Reshaping a nanobody against a death-on-curing toxin

The starting design was a 126-residue nanobody that rested all three of its CDR loops on a largely helical surface of its target, a death-on-curing family toxin from a type II toxin-antitoxin system of Lactobacillaceae. All structures and binding effects described here were computed, not measured.

Target sequence: MDLNYILNSPLDQNTTEEANAQQTNEILDLLYKTVQPKLAGRGKTVYKIKDDKIQLQTEADKINIQINKREMDFLSVEDIIELNKEAQSLFEEEGIYGVAGLKDRGIVETAVNNIGKNSVVFGQDQFPTVSRKAAHLWFKLARYQAFNNGNKRTGLLATLNFLENNSYHVQYEELNLDKNYFYAVSKKIANDEWNEKDIQNFILKVCKLNLKEVHHD

Starting nanobody: EVQLVESGGGLVQAGDSLRLSCTASGRTLSVYDVAWFRQAPGKEREFVSVIRVRSGRTDYADSVRGRFSISADSAKNTVYLQMNSLKPEDTAVYYCAVGPISLLGLGTGESDYIHWGQGTQVTVSS

Here is the predicted structure of the unmutated complex.
Amino acid sequence: MDLNYILNSPLDQNTTEEANAQQTNEILDLLYKTVQPKLAGRGKTVYKIKDDKIQLQTEADKINIQINKREMDFLSVEDIIELNKEAQSLFEEEGIYGVAGLKDRGIVETAVNNIGKNSVVFGQDQFPTVSRKAAHLWFKLARYQAFNNGNKRTGLLATLNFLENNSYHVQYEELNLDKNYFYAVSKKIANDEWNEKDIQNFILKVCKLNLKEVHHD
Amino acid sequence: EVQLVESGGGLVQAGDSLRLSCTASGRTLSVYDVAWFRQAPGKEREFVSVIRVRSGRTDYADSVRGRFSISADSAKNTVYLQMNSLKPEDTAVYYCAVGPISLLGLGTGESDYIHWGQGTQVTVSS
């Protein structure tokens, strides 16, 4: 009858009110998408928001969500370098010197700083939501040559880590997707076939929120 | 290059608890999934538990759910498996394994992991 969940919702403490409002709206849209399959039938859905709690109610079901605000989790430059070490061995790329794989640290620094500490330019966050930040991160790492090898795979892994660290989860089972599909997307990004908006739209299409179920009363 | 060292195994009686540790050197675990697998004599190695170290997200095999708890201490580069209410059927060599984030969720198959420890023996007597 009652379903109870916790959402660890990312909040960027170093951005604008407008960007935080956009992030909140993105969370609400994804939340509806996440919980809709858990609802029986097609009832009216009523949203009630009070004191960091969201209640969704139909004729048959009641879903209660406790919103826990968490600082948005950003990958460091060193995290991305570490991911490159694994990208080469896991995805059967040509063997290269893993420790000496970094070619241009500046590309990694720019990607990390643009979505994080340098995202606000003239009072406007250029990357206001997790999905927009993830799109920029993937774009920069997959398209440019920060590493001698594994750039497309590193971009993918970094993006998946960033999403997962911020309560976003890719719906691969529900969408019958596999790693070859995501690598093909990374290749489209690297070949300039997808811009950052295309990447953001893809992320929003394939993601849901990672909710933690709690004990029923 | 990555070295994984399990510890904490031993001989215990049914109903007892043990805590296994898996400490990594050579790489930081912060962007990886870490899993425990176990292999009983004459059986194939099976999944026990996994943690995505950075997020704290976990999963468990049905046979241990509710009895075992996996956790991580990123500062010590260590993952723990707390095993409560141990049964004789939990007797096995326990291995920790490290791999990147699986695209299909938390990975429960051996092929999702690339770096493996040497194992630690857990024996539960009746």

Numbering runs sequentially along each chain, without an antibody scheme. The nanobody's CDR1 lay against the target's acidic Asp79, Glu82 and Glu86, while arginines in CDR2 paired with Asp73, Asp79 and Glu164. CDR3 covered a more hydrophobic area that included the target's Leu90, Leu160, Tyr172 and Phe182. Each new design was built on the current lead, the best design so far, and compared with it.

The first design carried V31I/P100A/G105D. The nanobody's Val31 had nestled against the target's Asp79, Glu82 and Leu83, Pro100 had touched Leu90, and the Gly105 backbone had hydrogen-bonded to Tyr172. Together the mutations were predicted to weaken binding. The nanobody could not be placed reliably, so there were no new contacts to show which change was responsible.

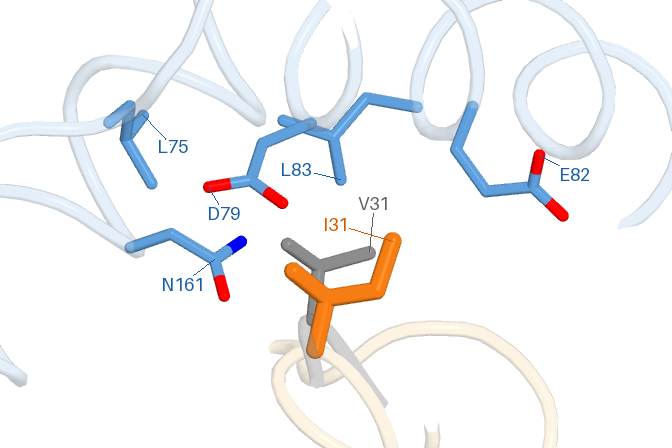
V31I near the target's Asp79, Glu82 and Leu83, with the old side chain in gray, the new one in orange and target residues in blue. Throughout, dashed lines are the polar contacts of just the one model drawn; a bond that most other predictions lack is treated as absent in the text.

V31N/I101S/L104M changed the same valine along with two CDR3 residues: Ile101, which had leaned on the target's Asn161, and Leu104, which had met its Tyr172. This combination was predicted to be deleterious, and its pose was uncertain. Making two hydrophobic side chains polar may have cost useful packing.

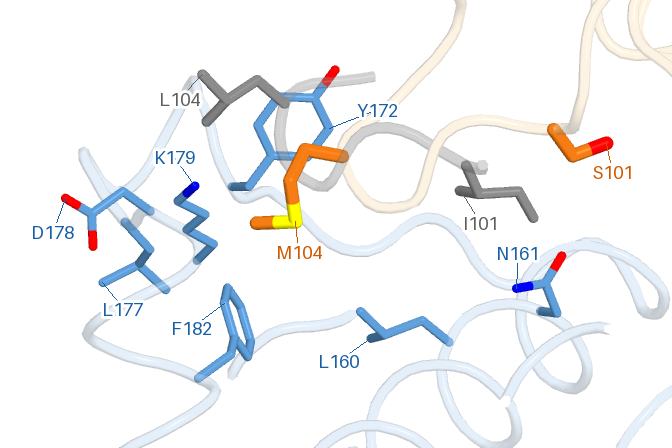
L104M and I101S, with the target's Leu160, Asn161 and Tyr172.

S55T added a methyl group to a CDR2 serine that had only grazed the target's Glu164. It was predicted to strengthen binding, and the design became the current lead. Thr55 brushed both Glu164 and Asn165 of the target. It may have filled a little more space, though such light contacts hardly explain the gain.

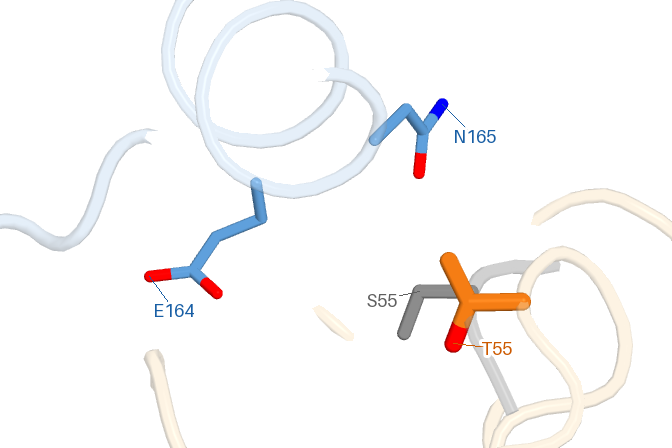
S55T beside the target's Glu164 and Asn165.

With Thr55 carried forward, V31G removed the side chain that had sat against the target's Asp79, Glu82 and Leu83. Binding was predicted to weaken sharply, and no dependable pose emerged. As a lone mutation, it showed that this position mattered, probably because glycine gives up the packing and leaves the loop more flexible.

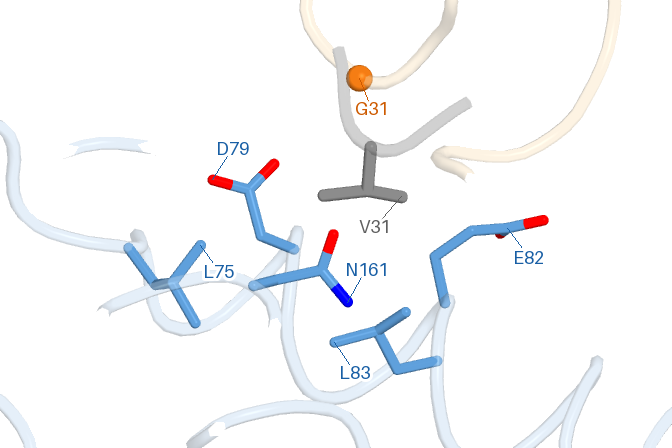
V31G, with the target's Leu75, Asp79, Glu82 and Leu83.

V31H/L103F/I114V combined another replacement of that valine with changes to Leu103, which in the current lead touched the target's Lys179, and Ile114, which touched its Ser89. The set was predicted to be strongly deleterious, with no trustworthy placement. Histidine may have been too bulky or polar for the valine's site, but its effect could not be separated from the others.

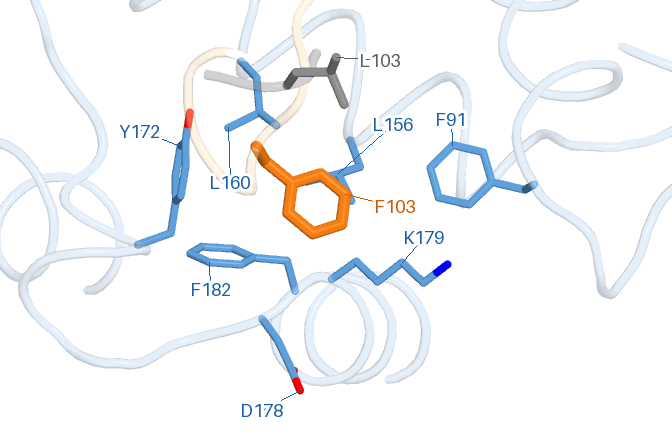
L103F among the target's Leu160, Tyr172, Lys179 and Phe182.

Next came S30N/P100E/S102T. The nanobody's Ser30 had hydrogen-bonded to the target's Asp79, Pro100 had rested against Glu86 and Leu90, and Ser102 had no lasting contact. These mutations were predicted to weaken binding greatly, and the pose was unresolved. One plausible cause was the exchange of a rigid proline for a negative charge beside the target's Glu86.

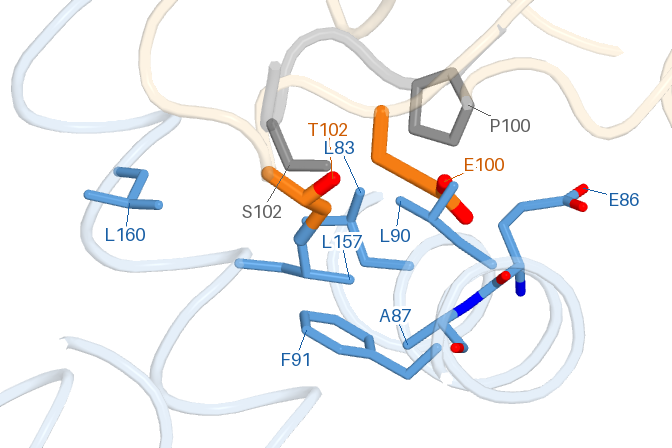
P100E and S102T, with the target's Glu86, Leu90 and Leu157.

V31P put a proline where the valine had met the target's Asp79, Glu82 and Leu83. It was predicted to be highly deleterious and gave no reliable complex. Proline restricts the backbone and lacks an amide hydrogen, so it may have distorted CDR1 despite being close to valine in size.

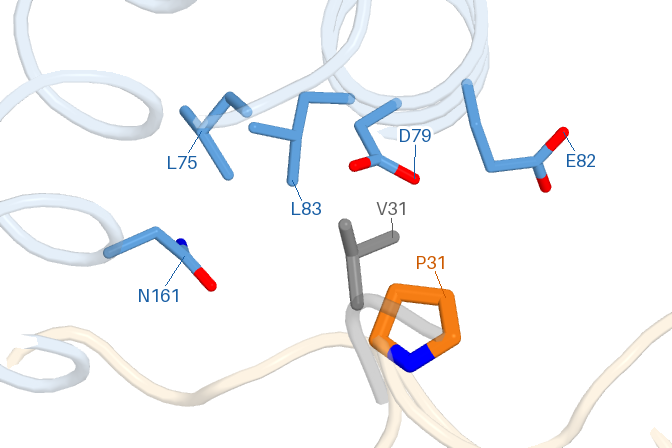
V31P near the target's Asp79, Glu82 and Leu83.

D33Y/L103F/G109R altered Leu103, the neighbour of the target's Lys179, and two nanobody residues without steady contacts, Asp33 and Gly109. The design was predicted to strengthen binding substantially and became the current lead, adding all three mutations to S55T.

Tyr33 hydrogen-bonded to the target's Glu164, and Phe103 spread across its Leu160, Tyr172, Lys179 and Phe182, while Arg109 found no regular partner. The nanobody's Arg52 traded its salt bridge with Glu164 for hydrogen bonds to Asn161 and Asn165, and Ile101 lost contact with Asn161. The phenyl ring probably filled the hydrophobic patch better, and removing an aspartate near an acidic surface may also have helped, but neither was tested alone. The earlier setback involving L103F evidently depended on its companions.

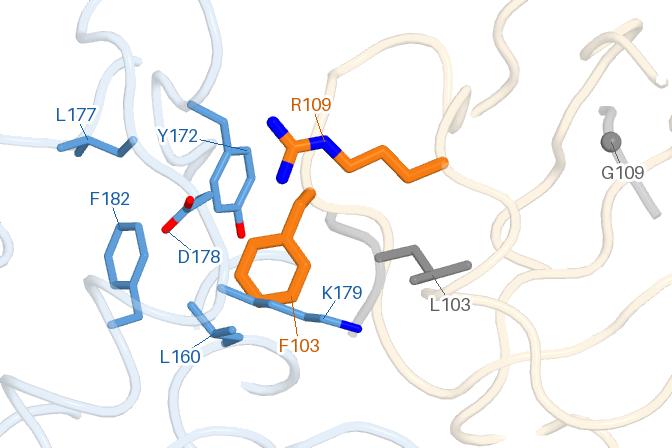
L103F and G109R, with the target's Leu160, Tyr172, Lys179 and Phe182.

R52K replaced the CDR2 arginine that now hydrogen-bonded to the target's Asn161 and Asn165. The swap was predicted to be neutral and was not kept. Lys52 retained the bond to Asn161, suggesting that the one to Asn165 added little.

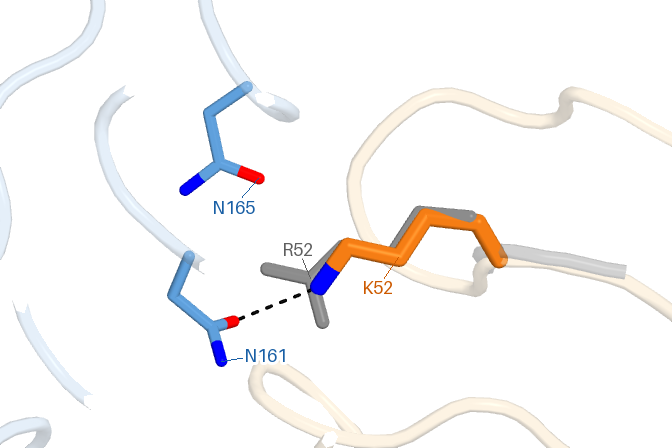
R52K beside the target's Asn161 and Asn165.

V31I/I101V/L104Y followed. In the current lead, Val31 still contacted the target's Asp79, Glu82 and Leu83, Ile101 lay against its Leu157 and Leu160, and Leu104 touched its Glu173. The trio was predicted to be beneficial, and all three were carried into a new current lead.

Ile31 and Val101 kept their predecessors' partners, while Tyr104 only skimmed the target's Tyr172, Glu173 and Asp178. The nanobody's Tyr32 let go of Glu82, and its Ile114 of Glu86. These contacts do not readily explain the gain, although the two branched side chains may have fitted more snugly. V31I, also part of the first design, was at least tolerated in this setting.

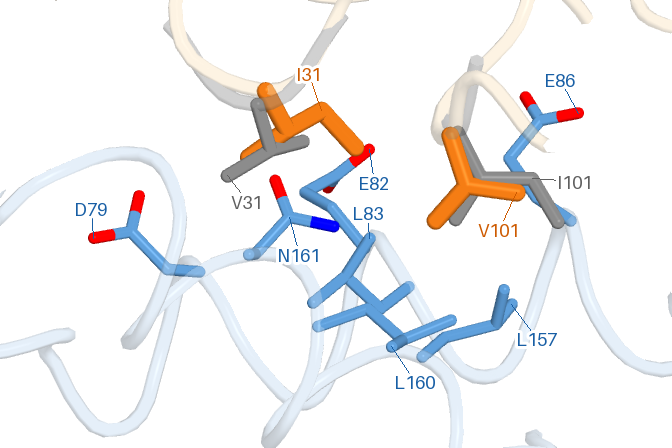
V31I and I101V, with the target's Asp79, Glu82, Leu83, Leu157 and Leu160.

Y32N shortened a CDR1 tyrosine that had both pressed against the target's Glu86 and hydrogen-bonded to it. The mutation was predicted to weaken binding. Asn32 made no persistent contact, and the nanobody's Arg27 slipped off Lys85, although it and Ile114 gained packing against Glu86. Asparagine can form hydrogen bonds, but it was probably too short to reach.

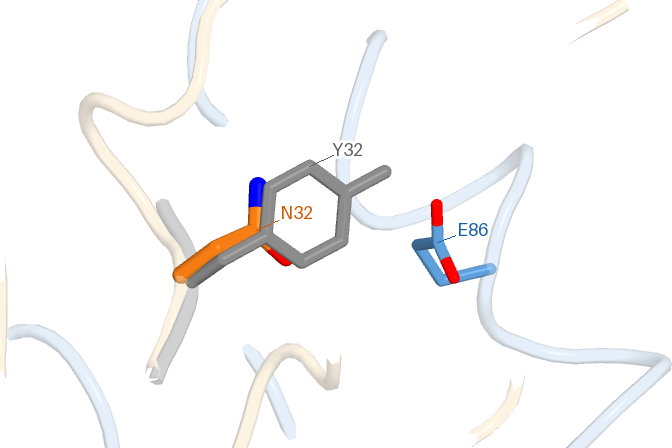
Y32N and the target's Glu86.

P100A/V101P/G105D moved the CDR3 proline along by one position and added an acid. Pro100 had touched the target's Glu86 and made a backbone hydrogen bond to Asn161, Val101 had contacted Leu157 and Leu160, and Gly105 had grazed Glu173. The effect was predicted to be strongly deleterious.

Ala100 only just reached the target's Leu90, Pro101 sat against Asn161 instead of the leucines, and Asp105 met His169. The nanobody's Tyr33 lost its bond to Glu164 and Ile114 left Leu90, though Tyr32 regained Glu82 and Phe103 gained contact with Phe182. Such widespread changes suggest that the loop had been reshaped at the expense of its hydrophobic packing.

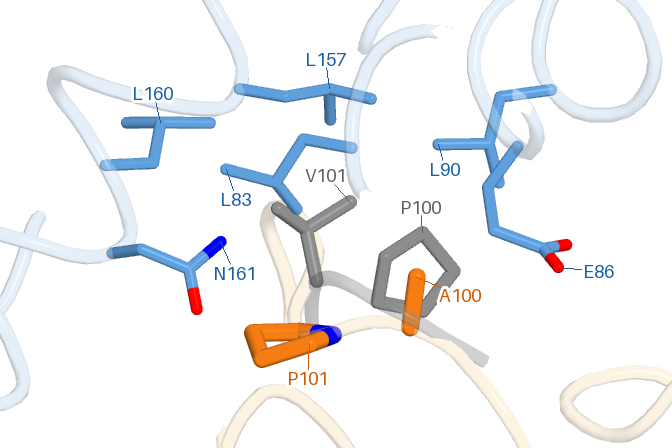
V101P and P100A, with the target's Glu86, Leu90, Leu157, Leu160 and Asn161.

R27Q/F103R/G105H involved CDR1 and CDR3. Arg27 had formed salt bridges with the target's Glu82 and Glu86 and touched Lys85, Phe103 had lain against Leu160, Tyr172 and Lys179, and Gly105 had been close to Glu173. Binding was predicted to weaken. Gln27 merely touched Glu82, Arg103 kept Tyr172 and Lys179 but lost Leu160, and His105 brushed His169. Both the missing salt bridges and the charge placed in a hydrophobic patch could have contributed.

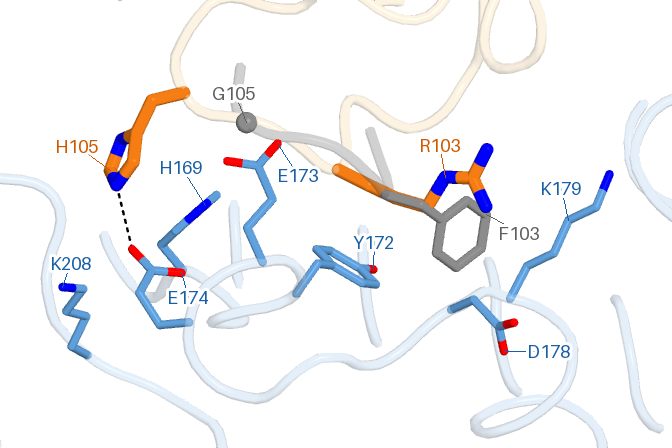
F103R and G105H, with the target's His169, Tyr172, Glu173 and Lys179.

I31F/Y32A/P100K changed Ile31, seated against the target's Asp79, Glu82 and Leu83, together with Tyr32 and Pro100, which both contacted its Glu86. The combination was predicted to weaken binding severely. Phe31 met Leu75 and Asp79 but no longer Glu82 or Leu83, Ala32 lost touch with the target, and Lys100 lay against Glu86 without a salt bridge or the backbone bond to Asn161. The nanobody's Arg27, Tyr33 and Val101 also parted from Lys85, Glu164 and Leu160, respectively. An oversized ring, a missing tyrosine and a looser CDR3 may each have played a part.

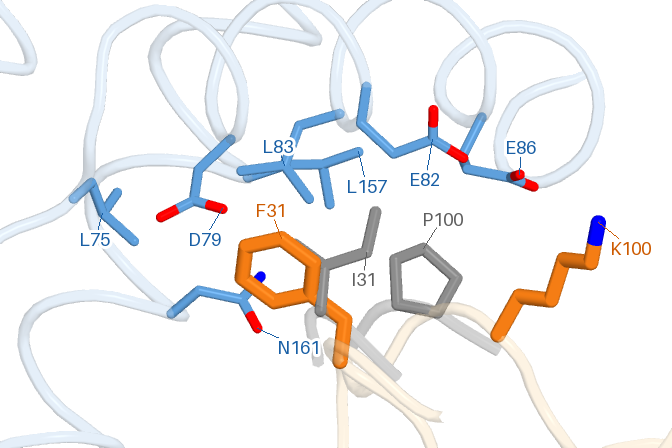
I31F and P100K, with the target's Leu75, Asp79, Glu86 and Asn161.

The best design overall was therefore V31I/D33Y/S55T/I101V/L103F/L104Y/G109R, predicted to bind much more strongly than the start. In its confidently modelled interface, Thr55 rested against the target's Asn165 and Arg109 formed a salt bridge with its Glu173.

Final nanobody: EVQLVESGGGLVQAGDSLRLSCTASGRTLSIYYVAWFRQAPGKEREFVSVIRVRTGRTDYADSVRGRFSISADSAKNTVYLQMNSLKPEDTAVYYCAVGPVSFYGLGTRESDYIHWGQGTQVTVSS

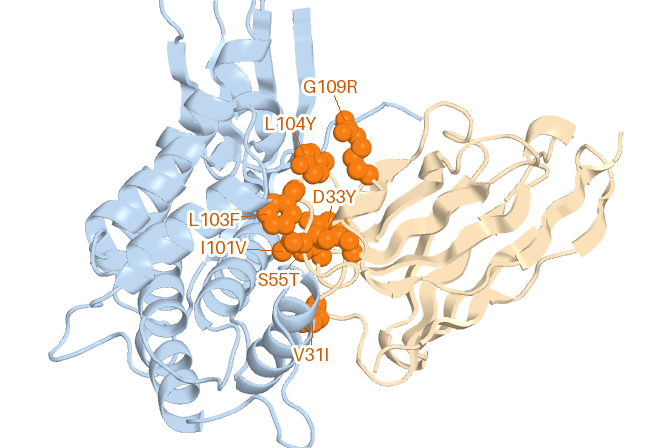
The whole final complex, with the target in pale blue, the nanobody in pale orange and the side chains that differ from the start as orange spheres.

Against this target, the predictions favor a binder that meets the acidic surface with positive charges and hydrogen-bond donors. Arginines at binder positions 27, 54, 57 and 109 supplied the salt bridges. Tyr32 and His115 reached the target's Glu86, Tyr33 reached its Glu164, and either arginine or lysine served at position 52. For packing, the predictions favor a branched aliphatic side chain at 31 against the target's Leu83, another at 101 against Leu157 and Leu160, proline at 100, and phenylalanine at 103 against Leu160, Tyr172 and Lys179. Threonine was preferred to serine at 55.

The clearest things to avoid were glycine or proline at binder position 31 and asparagine at 32, each tested alone. Polar or aromatic residues at 31, replacement of Pro100 or Gly105, loss of Arg27 and a charge at 103 also accompanied weaker predicted binding, but only in combinations, so those cautions are less certain.